# Nanobody binder to a DUF2750 domain protein: interface notes

Target, a DUF2750 domain-containing protein from Bacteroidota (possibly one domain of it): MLTSKQIDEILAKTPLKRYKYFMRTAVKEEQIWSLSNDEGWLLLDLASNQDKSAFAVFPHEEFAEIFHRQVGYEGFSAVPLDLYEFIEWLDGLEAEHIEVAVFPTPDLQSVVVRAAHLKDDFQAEFDKDKDENED

Starting design, a nanobody (VHH) of 120 residues: QVQLQESGGGLVQAGGSLRLSCAASGSISFIDAMGWYRQAPGKQRELVAHSAFLLHDKYADSVKGRFTISRDNAKNTVYLQMNSLKPEDTAVYYCNARIKVGRGSPEDYWGQGTQVTVSS

Co-folded model of the target and the binder:
Amino acid sequence: MLTSKQIDEILAKTPLKRYKYFMRTAVKEEQIWSLSNDEGWLLLDLASNQDKSAFAVFPHEEFAEIFHRQVGYEGFSAVPLDLYEFIEWLDGLEAEHIEVAVFPTPDLQSVVVRAAHLKDDFQAEFDKDKDENED
Amino acid sequence: QVQLQESGGGLVQAGGSLRLSCAASGSISFIDAMGWYRQAPGKQRELVAHSAFLLHDKYADSVKGRFTISRDNAKNTVYLQMNSLKPEDTAVYYCNARIKVGRGSPEDYWGQGTQVTVSS
Repeated sequence: MLTSKQIDEILAKTPLKRYKYFMRTAVKEEQIWSLSNDEGWLLLDLASNQDKSAFAVFPHEEFAEIFHRQVGYEGFSAVPLDLYEFIEWLDGLEAEHIEVAVFPTPDLQSVVVRAAHLKDDFQAEFDKDKDENED
Repeated sequence: QVQLQESGGGLVQAGGSLRLSCAASGSISFIDAMGWYRQAPGKQRELVAHSAFLLHDKYADSVKGRFTISRDNAKNTVYLQMNSLKPEDTAVYYCNARIKVGRGSPEDYWGQGTQVTVSS
């Protein structure tokens, strides 16, 4: 339950800072958000590479809803996904050459990474948590 | 190479239940989709249930609410739980999977089929 002030502050972060915020939040909540309709999950076309698609992910429902409201995809809504299911999906996204757009803002700014790279970054985030807890 | 192995068919009384299984084996990089089709005598093969990556599960209208598809990705296996079976469900049930081998494009593979017979 984020306040309007918190939402504005988080949206004002740079793409790299939003990437880090997403990673921490996803590990803490064991959950991510994306957009889905009655057929399946939303894939974005990447403007800088016309033949590439991206799977958009968000740390909280509010941000997925803000993004969806601005870009207007018919029939889609914010839907949570278990973090560990999402990490399994990264193998499939990589196999299908689908990148991950991490925490895009309505002006379509985000870090976009290969799914395999994001999987490695989650492993690093888990290892950081483990080291902190085992001391 | 890739093989689909079905099990769980048989004869059952109307109102009964069966669980079908289909395991994919071989050199598999990724299973894009798995599903069940059926063909009754004198009819065309029809989709029963389908589970695909990034898509929600689909069901034929005639089985919705009675049949449930599920996948165990660690075992490369798809299941079809069939409840409240009717004589109209009598058919040969085929497993289908869309599978990527190595770096190639995904291709369709089919099982041999398993008979389900529902008696009144």

## The site

Everything here is in silico: a model computed both the structures and the judgement of how well each interface should bind, and nothing was measured. Residues are numbered sequentially along each chain as shown, not by an antibody scheme.

The target site combined a helix face (W89, G92, L93, A95, E96) with a strand and loop (S36 to L43), plus H97 and I98 just past the helix. It was greasy around L43, W89 and L93, polar around S36 to G40, and negatively charged at E39 and E96.

In the starting design, binder F30 in CDR1 lay against G92, A95 and E96. In CDR2, F53 covered W89, G92 and L93, L54 sat among L43, W89 and L93, and H56 bonded with the strand. K100 in CDR3 reached the backbone of A95, while D32 in CDR1 sat near E96, acid beside acid.

Each variant was built on the working design, meaning the best so far. A variant predicted to bind better replaced it; any other was set aside.

## Charge around E96

On the matter of D32R, K100R and R103S, made together, predicted binding improved, and all three were carried forward. D32 had placed a negative charge near the target's E96, and K100 had hydrogen-bonded through its side chain to the backbone of A95. In the new model, R32 and R100 both formed salt bridges with E96. Swapping repulsion for attraction probably helped. Position 103 had no steady contact before or after, and the shares of the three changes were not separated.

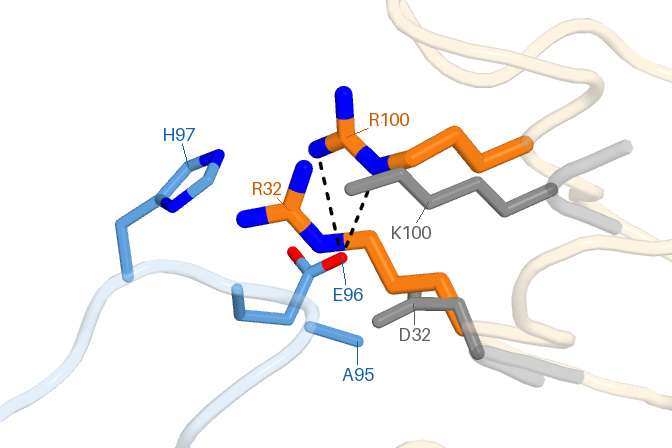
Binder changes K100R and D32R near target residues A95, E96 and H97, with the old side chains gray, the new ones orange and the target's residues blue. The close-ups each come from a single predicted structure, whose polar contacts are dashed; a bond that most other predictions lack is treated as absent in the text.

## The CDR2 tip

Probably, L54G, L55F and H56G left the binder holding the target far less tightly, so the working design stood. L54 had filled a greasy spot between L43, W89 and L93, and H56 had hydrogen-bonded to S36 and to the backbone of N37. The model could not settle on a reliable placement for the variant. Glycine has no side chain to do either job, which may be the reason, though L55F came along too.

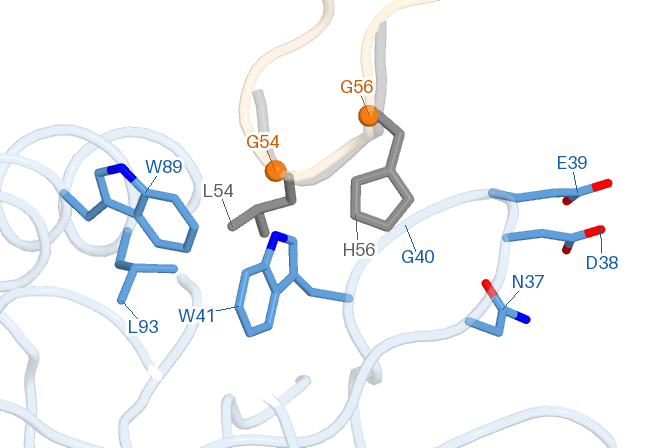
H56G and L54G, laid onto the earlier design's pose, near target residues N37, D38, E39, G40, W41, W89 and L93.

## F30 on the helix

Against the target, the F30Y and L54I form was predicted to perform far worse than the working design, which was kept. F30 had rested on G92, A95 and E96, and L54 on L43, W89 and L93. Both replacements were close relatives: tyrosine adds a hydroxyl to the ring, and isoleucine is leucine with its branch moved. The new pose was too uncertain to read contacts from, so the cause stayed open. Poor tolerance for altered shape is one possibility.

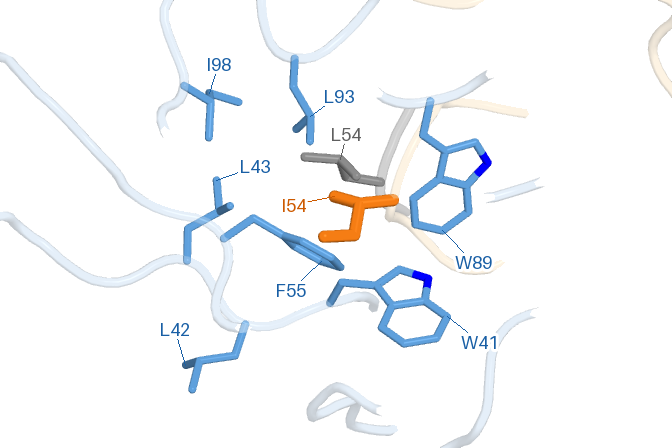
L54I, laid onto the earlier design's pose, near target residues W41, L42, L43, F55, W89, L93 and I98.

In terms of binding the target, F30V presumably made the binder far inferior to the working design, and it was dropped. This was a single change, so the predicted loss belonged to position 30. Valine is nonpolar like phenylalanine, but smaller and without a ring, so it probably covered less of G92, A95 and E96. The modelled complex was no longer dependable.

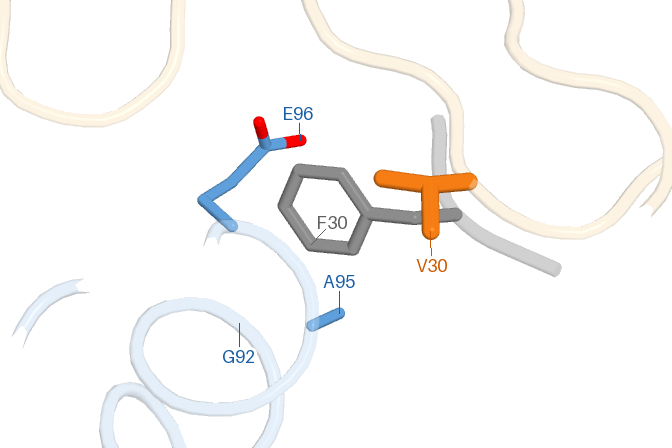
F30V near target residues G92, A95 and E96.

Variant F30S: predicted target affinity, much lower than that of the working design, which carried on unchanged. This was again a lone change at the same spot. Serine is small and polar, and likely gave up most of the greasy surface that F30 had laid over G92 and A95. Here too the model found no binding position it could trust.

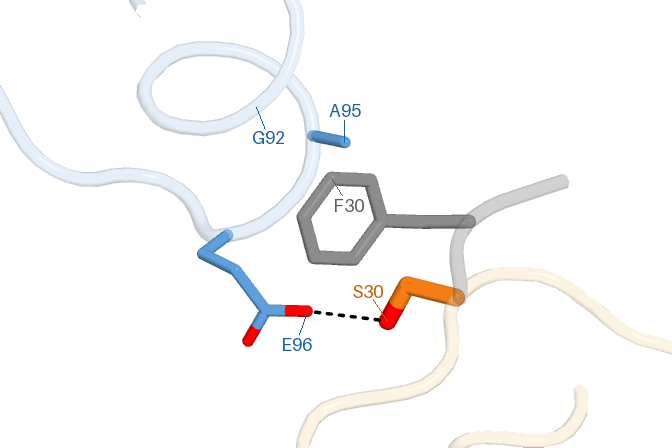
F30S near target residues G92, A95 and E96.

## Changes across several loops

If the binder were given L54D, L55Y and R100K, it would likely bind the target much worse; the variant was not kept. L54D put a negative charge where leucine had met L43, W89 and L93, a poor match for greasy neighbors. R100K kept the positive charge that had paired with E96, and L55 had only grazed E39 and G40. The charge at 54 is a plausible cause, but the three changes were never separated, and the pose was unclear.

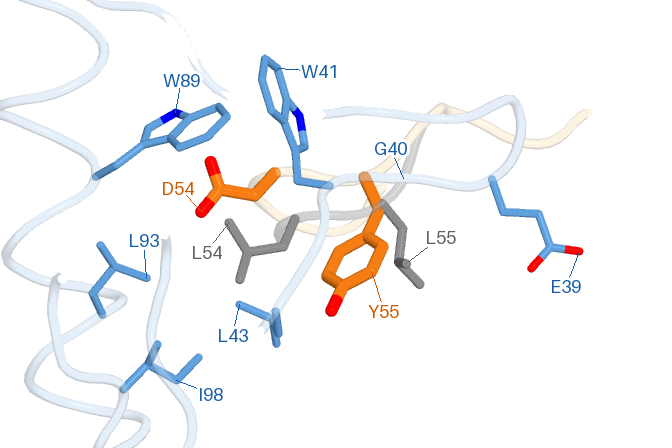
L54D and L55Y, laid onto the earlier design's pose, near target residues E39, G40, W41, L43, W89, L93 and I98.

On the matter of R32D, L54M and H56F, predicted binding suffered badly, and the working design remained. R32D brought back the acid near E96 and removed a salt bridge. H56F replaced a side chain that had bonded to S36 and the backbone of N37 with one that cannot hydrogen-bond. L54M stayed nonpolar. Loss of those polar and charged links may explain the drop, but the prediction gave no firm pose to check it against.

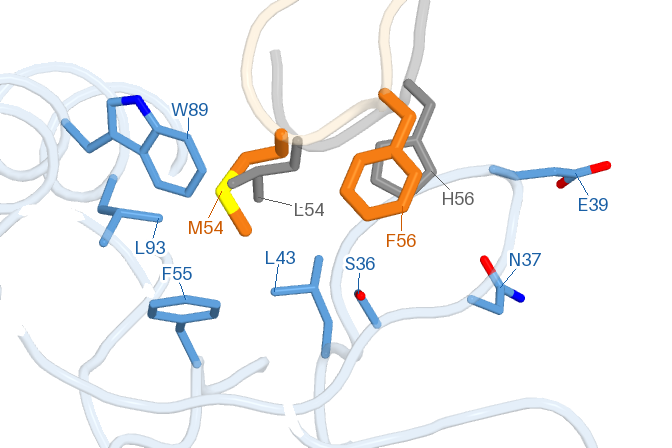
H56F and L54M near target residues S36, N37, E39, L43, F55, W89 and L93.

Probably, F30Y, L54R and R100L left the binder gripping the target far less tightly, and nothing was carried forward. L54R set a positive charge against the greasy L43, W89 and L93, while R100L erased the one that had paired with E96. Charge was thus added where the site is nonpolar and removed where it is acidic, a likely reason for the fall. F30Y also took part, and the model was unsure how the variant would sit.

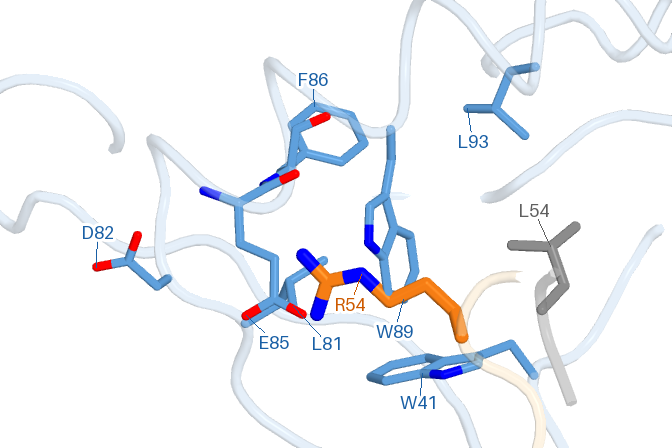
L54R, laid onto the earlier design's pose, near target residues W41, L81, D82, E85, F86, W89 and L93.

Against the target, the F30Y, R32L and L54V form was predicted to perform far worse than the working design, which stayed in place. R32L gave up the charge that had bridged to E96, and L54V shortened the side chain lying against L43, W89 and L93. Either loss could have mattered. With F30Y in the same variant and no settled pose, the blame could not be divided.

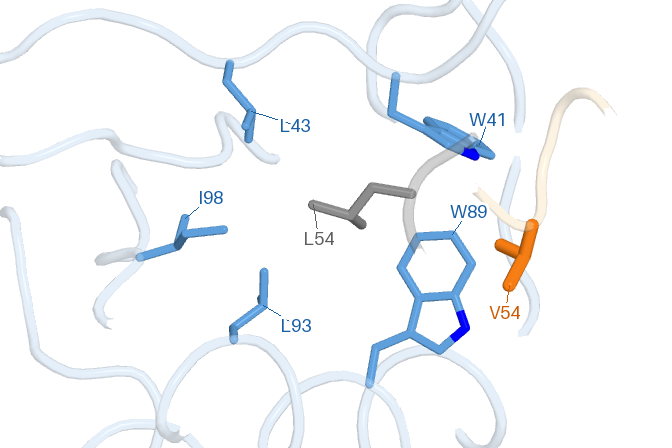
L54V, laid onto the earlier design's pose, near target residues W41, L43, W89, L93 and I98.

In terms of binding the target, F30R and H56Y presumably made the binder far inferior to the working design, so both were discarded. F30R swapped an aromatic ring for a long charged chain over G92 and A95. H56Y kept a ring and some hydrogen-bonding ability, but was bulkier than the histidine that had fitted among S36, N37, D38, E39 and G40. The loss of the greasy ring at 30 is a reasonable suspect, unproven because the changes came as a pair.

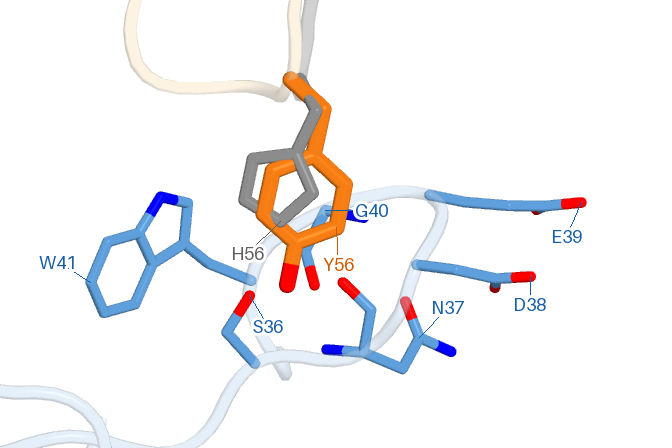
H56Y, laid onto the earlier design's pose, near target residues S36, N37, D38, E39, G40 and W41.

## Position 55 beside E39

Variant L55R: predicted target affinity, higher than that of the working design, and R55 was carried forward. L55 had only brushed E39 and G40. In the new model, R55 formed a salt bridge with E39. Because this was a single change, the gain could be assigned to it, and the likely reason is a positive charge meeting the target's negative one.

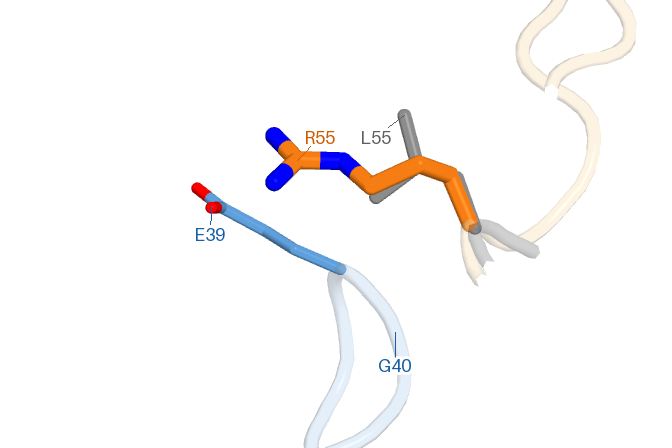
L55R near target residues E39 and G40.

If the binder were given R32S, R55L and H56F, it would likely bind the target much worse; the working design was retained. The first two changes removed the positive charges facing E96 and E39, and H56F removed the side-chain hydrogen bonds to S36 and to the backbone of N37. Losing several polar links at once probably hurt, but no single change could be held responsible, and the pose was not trustworthy.

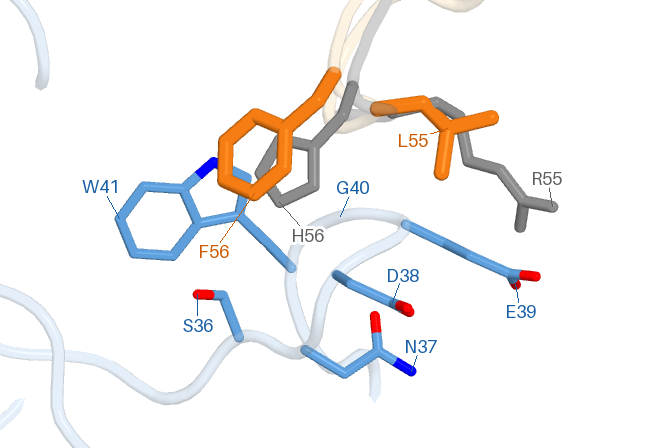
H56F and R55L near target residues S36, N37, D38, E39, G40 and W41.

On the matter of F30Y and R55I, predicted binding suffered badly, and the pair was set aside. This time the contacts could be read. Y30 still covered G92, A95 and E96 and even gained a hydrogen bond to E96. I55, however, merely skimmed E39 and G40, and R100 lost its salt bridge with E96. Two missing charge pairs may account for the result, though the variant did not show which change cost R100 its partner.

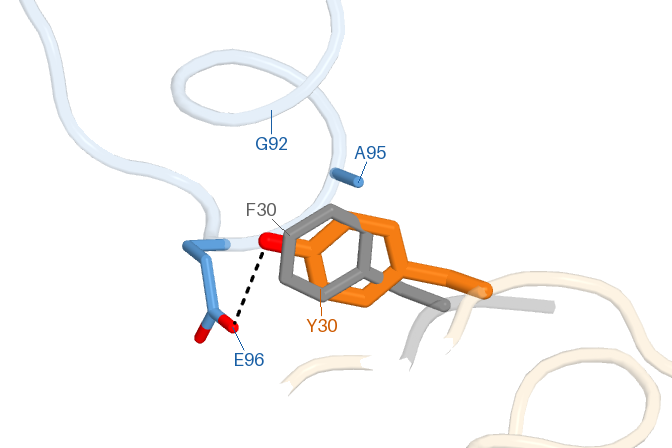
F30Y near target residues G92, A95 and E96.

## H56 and L54 in CDR2

Probably, F30T and H56T left the binder holding the target far less tightly, and neither was kept. Threonine at 30 is smaller than phenylalanine and has no ring to lay over G92 and A95. At 56 it can still hydrogen-bond, but is smaller than the histidine that had reached S36 and N37. Lost size at both places is the simplest guess; the model offered no reliable pose to test it.

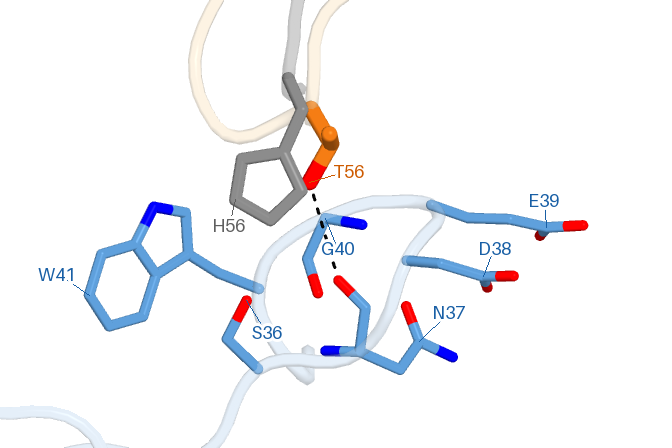
H56T near target residues S36, N37, D38, E39, G40 and W41.

Against the target, the L54S form was predicted to perform far worse than the working design, which held its place. Here L54 was changed alone, so the loss was its own. Serine is smaller and polar, and probably filled the greasy spot between L43, W89 and L93 poorly. The original residue's hydrogen bond to W41 ran backbone to backbone, but the uncertain pose did not show whether it survived.

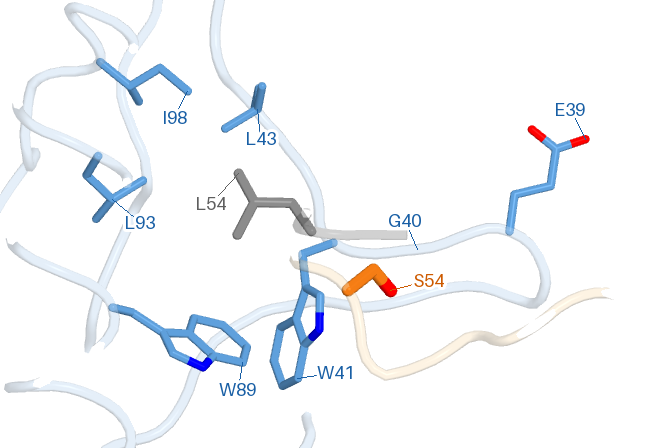
L54S, laid onto the earlier design's pose, near target residues E39, G40, W41, L43, W89, L93 and I98.

## Positions outside the contact

In terms of binding the target, I31V and R98K presumably made the binder superior to the working design, and both were carried forward. Neither position, in CDR1 or CDR3, had a steady target contact before or after. Both swaps were mild, keeping a nonpolar residue at 31 and a positive one at 98. The contacts do not explain the gain.

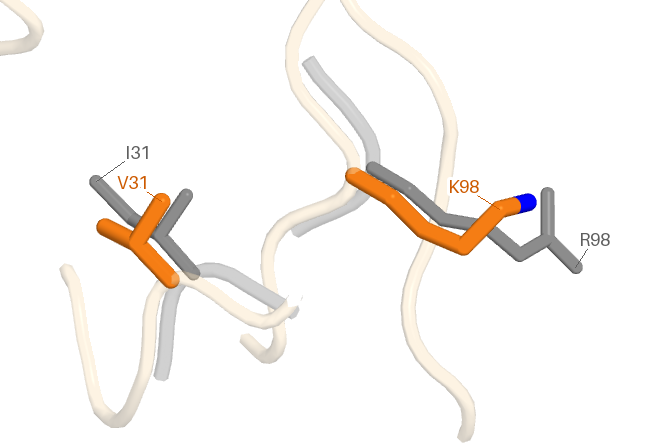
I31V and R98K, with no target residue close enough to be drawn.

Variant S29T with V101T: predicted target affinity, higher than that of the working design, and both changes were adopted. Position 29 lies in CDR1 beside F30, and 101 in CDR3 beside R100, but neither touched the target steadily in either form. An indirect effect on the neighboring residues is possible; nothing in the contacts confirms it.

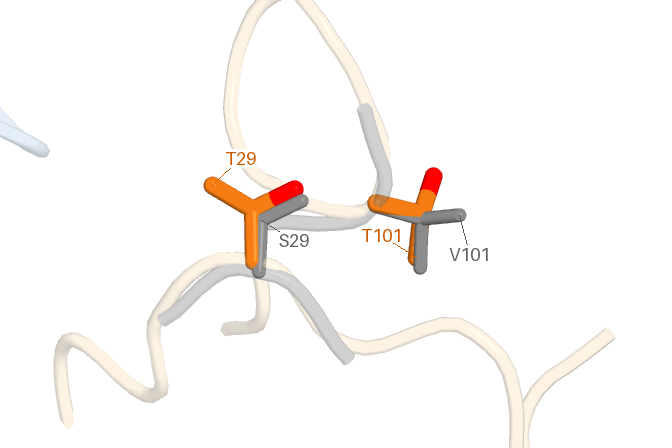
S29T and V101T, with no target residue close enough to be drawn.

## The two phenylalanines

If the binder were given F30N and F53V, it would likely bind the target much worse; the working design was left as it was. F30 had covered G92, A95 and E96, and F53 had covered W89, G92 and L93. Asparagine is polar and valine is small, so much of the greasy cover over the helix was probably lost. The pose was unresolved, and the two effects were not separated.

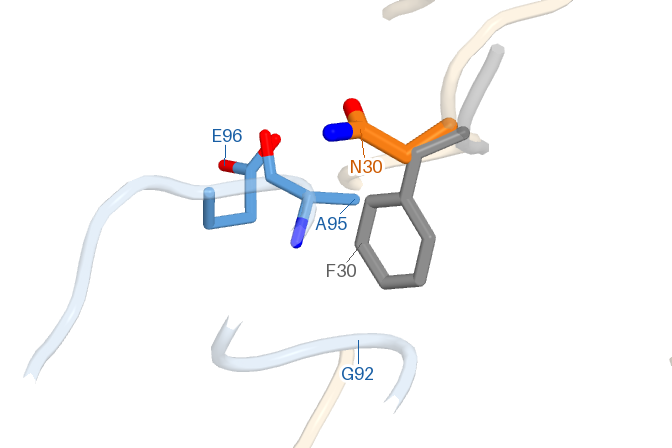
F30N, laid onto the earlier design's pose, near target residues G92, A95 and E96.

## The final design

The best design carried S29T, I31V, D32R, L55R, R98K, K100R, V101T and R103S, and was predicted to bind far better than the start: QVQLQESGGGLVQAGGSLRLSCAASGSITFVRAMGWYRQAPGKQRELVAHSAFLRHDKYADSVKGRFTISRDNAKNTVYLQMNSLKPEDTAVYYCNAKIRTGSGSPEDYWGQGTQVTVSS

Its modelled interface was confident. F30, F53, L54 and H56 kept their original contacts, R32 and R100 paired with E96, and R100 also hydrogen-bonded to the backbone of A95. The R55 salt bridge with E39 was not among the contacts listed for this final model, so it may be less constant than the others.

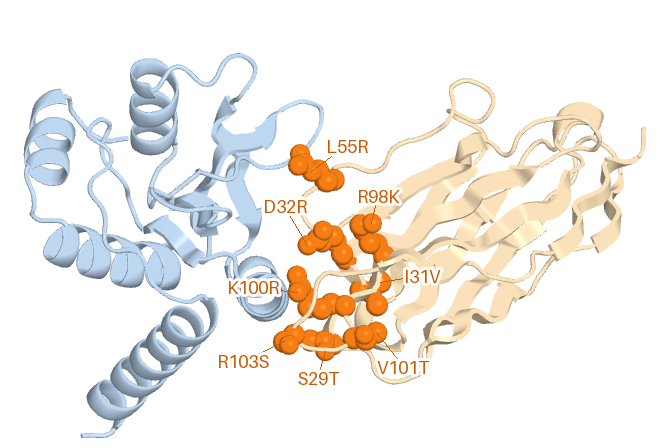
The whole final complex, with the target pale blue, the binder pale orange and the side chains that differ from the start as orange spheres.

## What this target wants from a binder

The predictions favor a greasy core with positive charge around it. Position 30 wants phenylalanine: valine and serine each failed alone, and tyrosine, arginine, threonine and asparagine failed in company. Position 54 wants leucine: serine failed alone, and every other replacement failed alongside other changes. Keeping F53 also looks wise, though it was changed only once, together with F30.

H56 seems worth keeping for its bonds to S36 and N37. Glycine, phenylalanine, tyrosine and threonine all accompanied large predicted losses, but never alone.

Near the acids, the predictions favor arginine: at 55 facing E39, shown by a single change, and at 32 and 100 facing E96, supported only by combined changes. What to avoid is an acid near E96, a charge or small polar group at 54, and a small or polar residue at 30. Mild swaps at 29, 31, 98 and 101 came with predicted gains, for reasons the contacts leave open.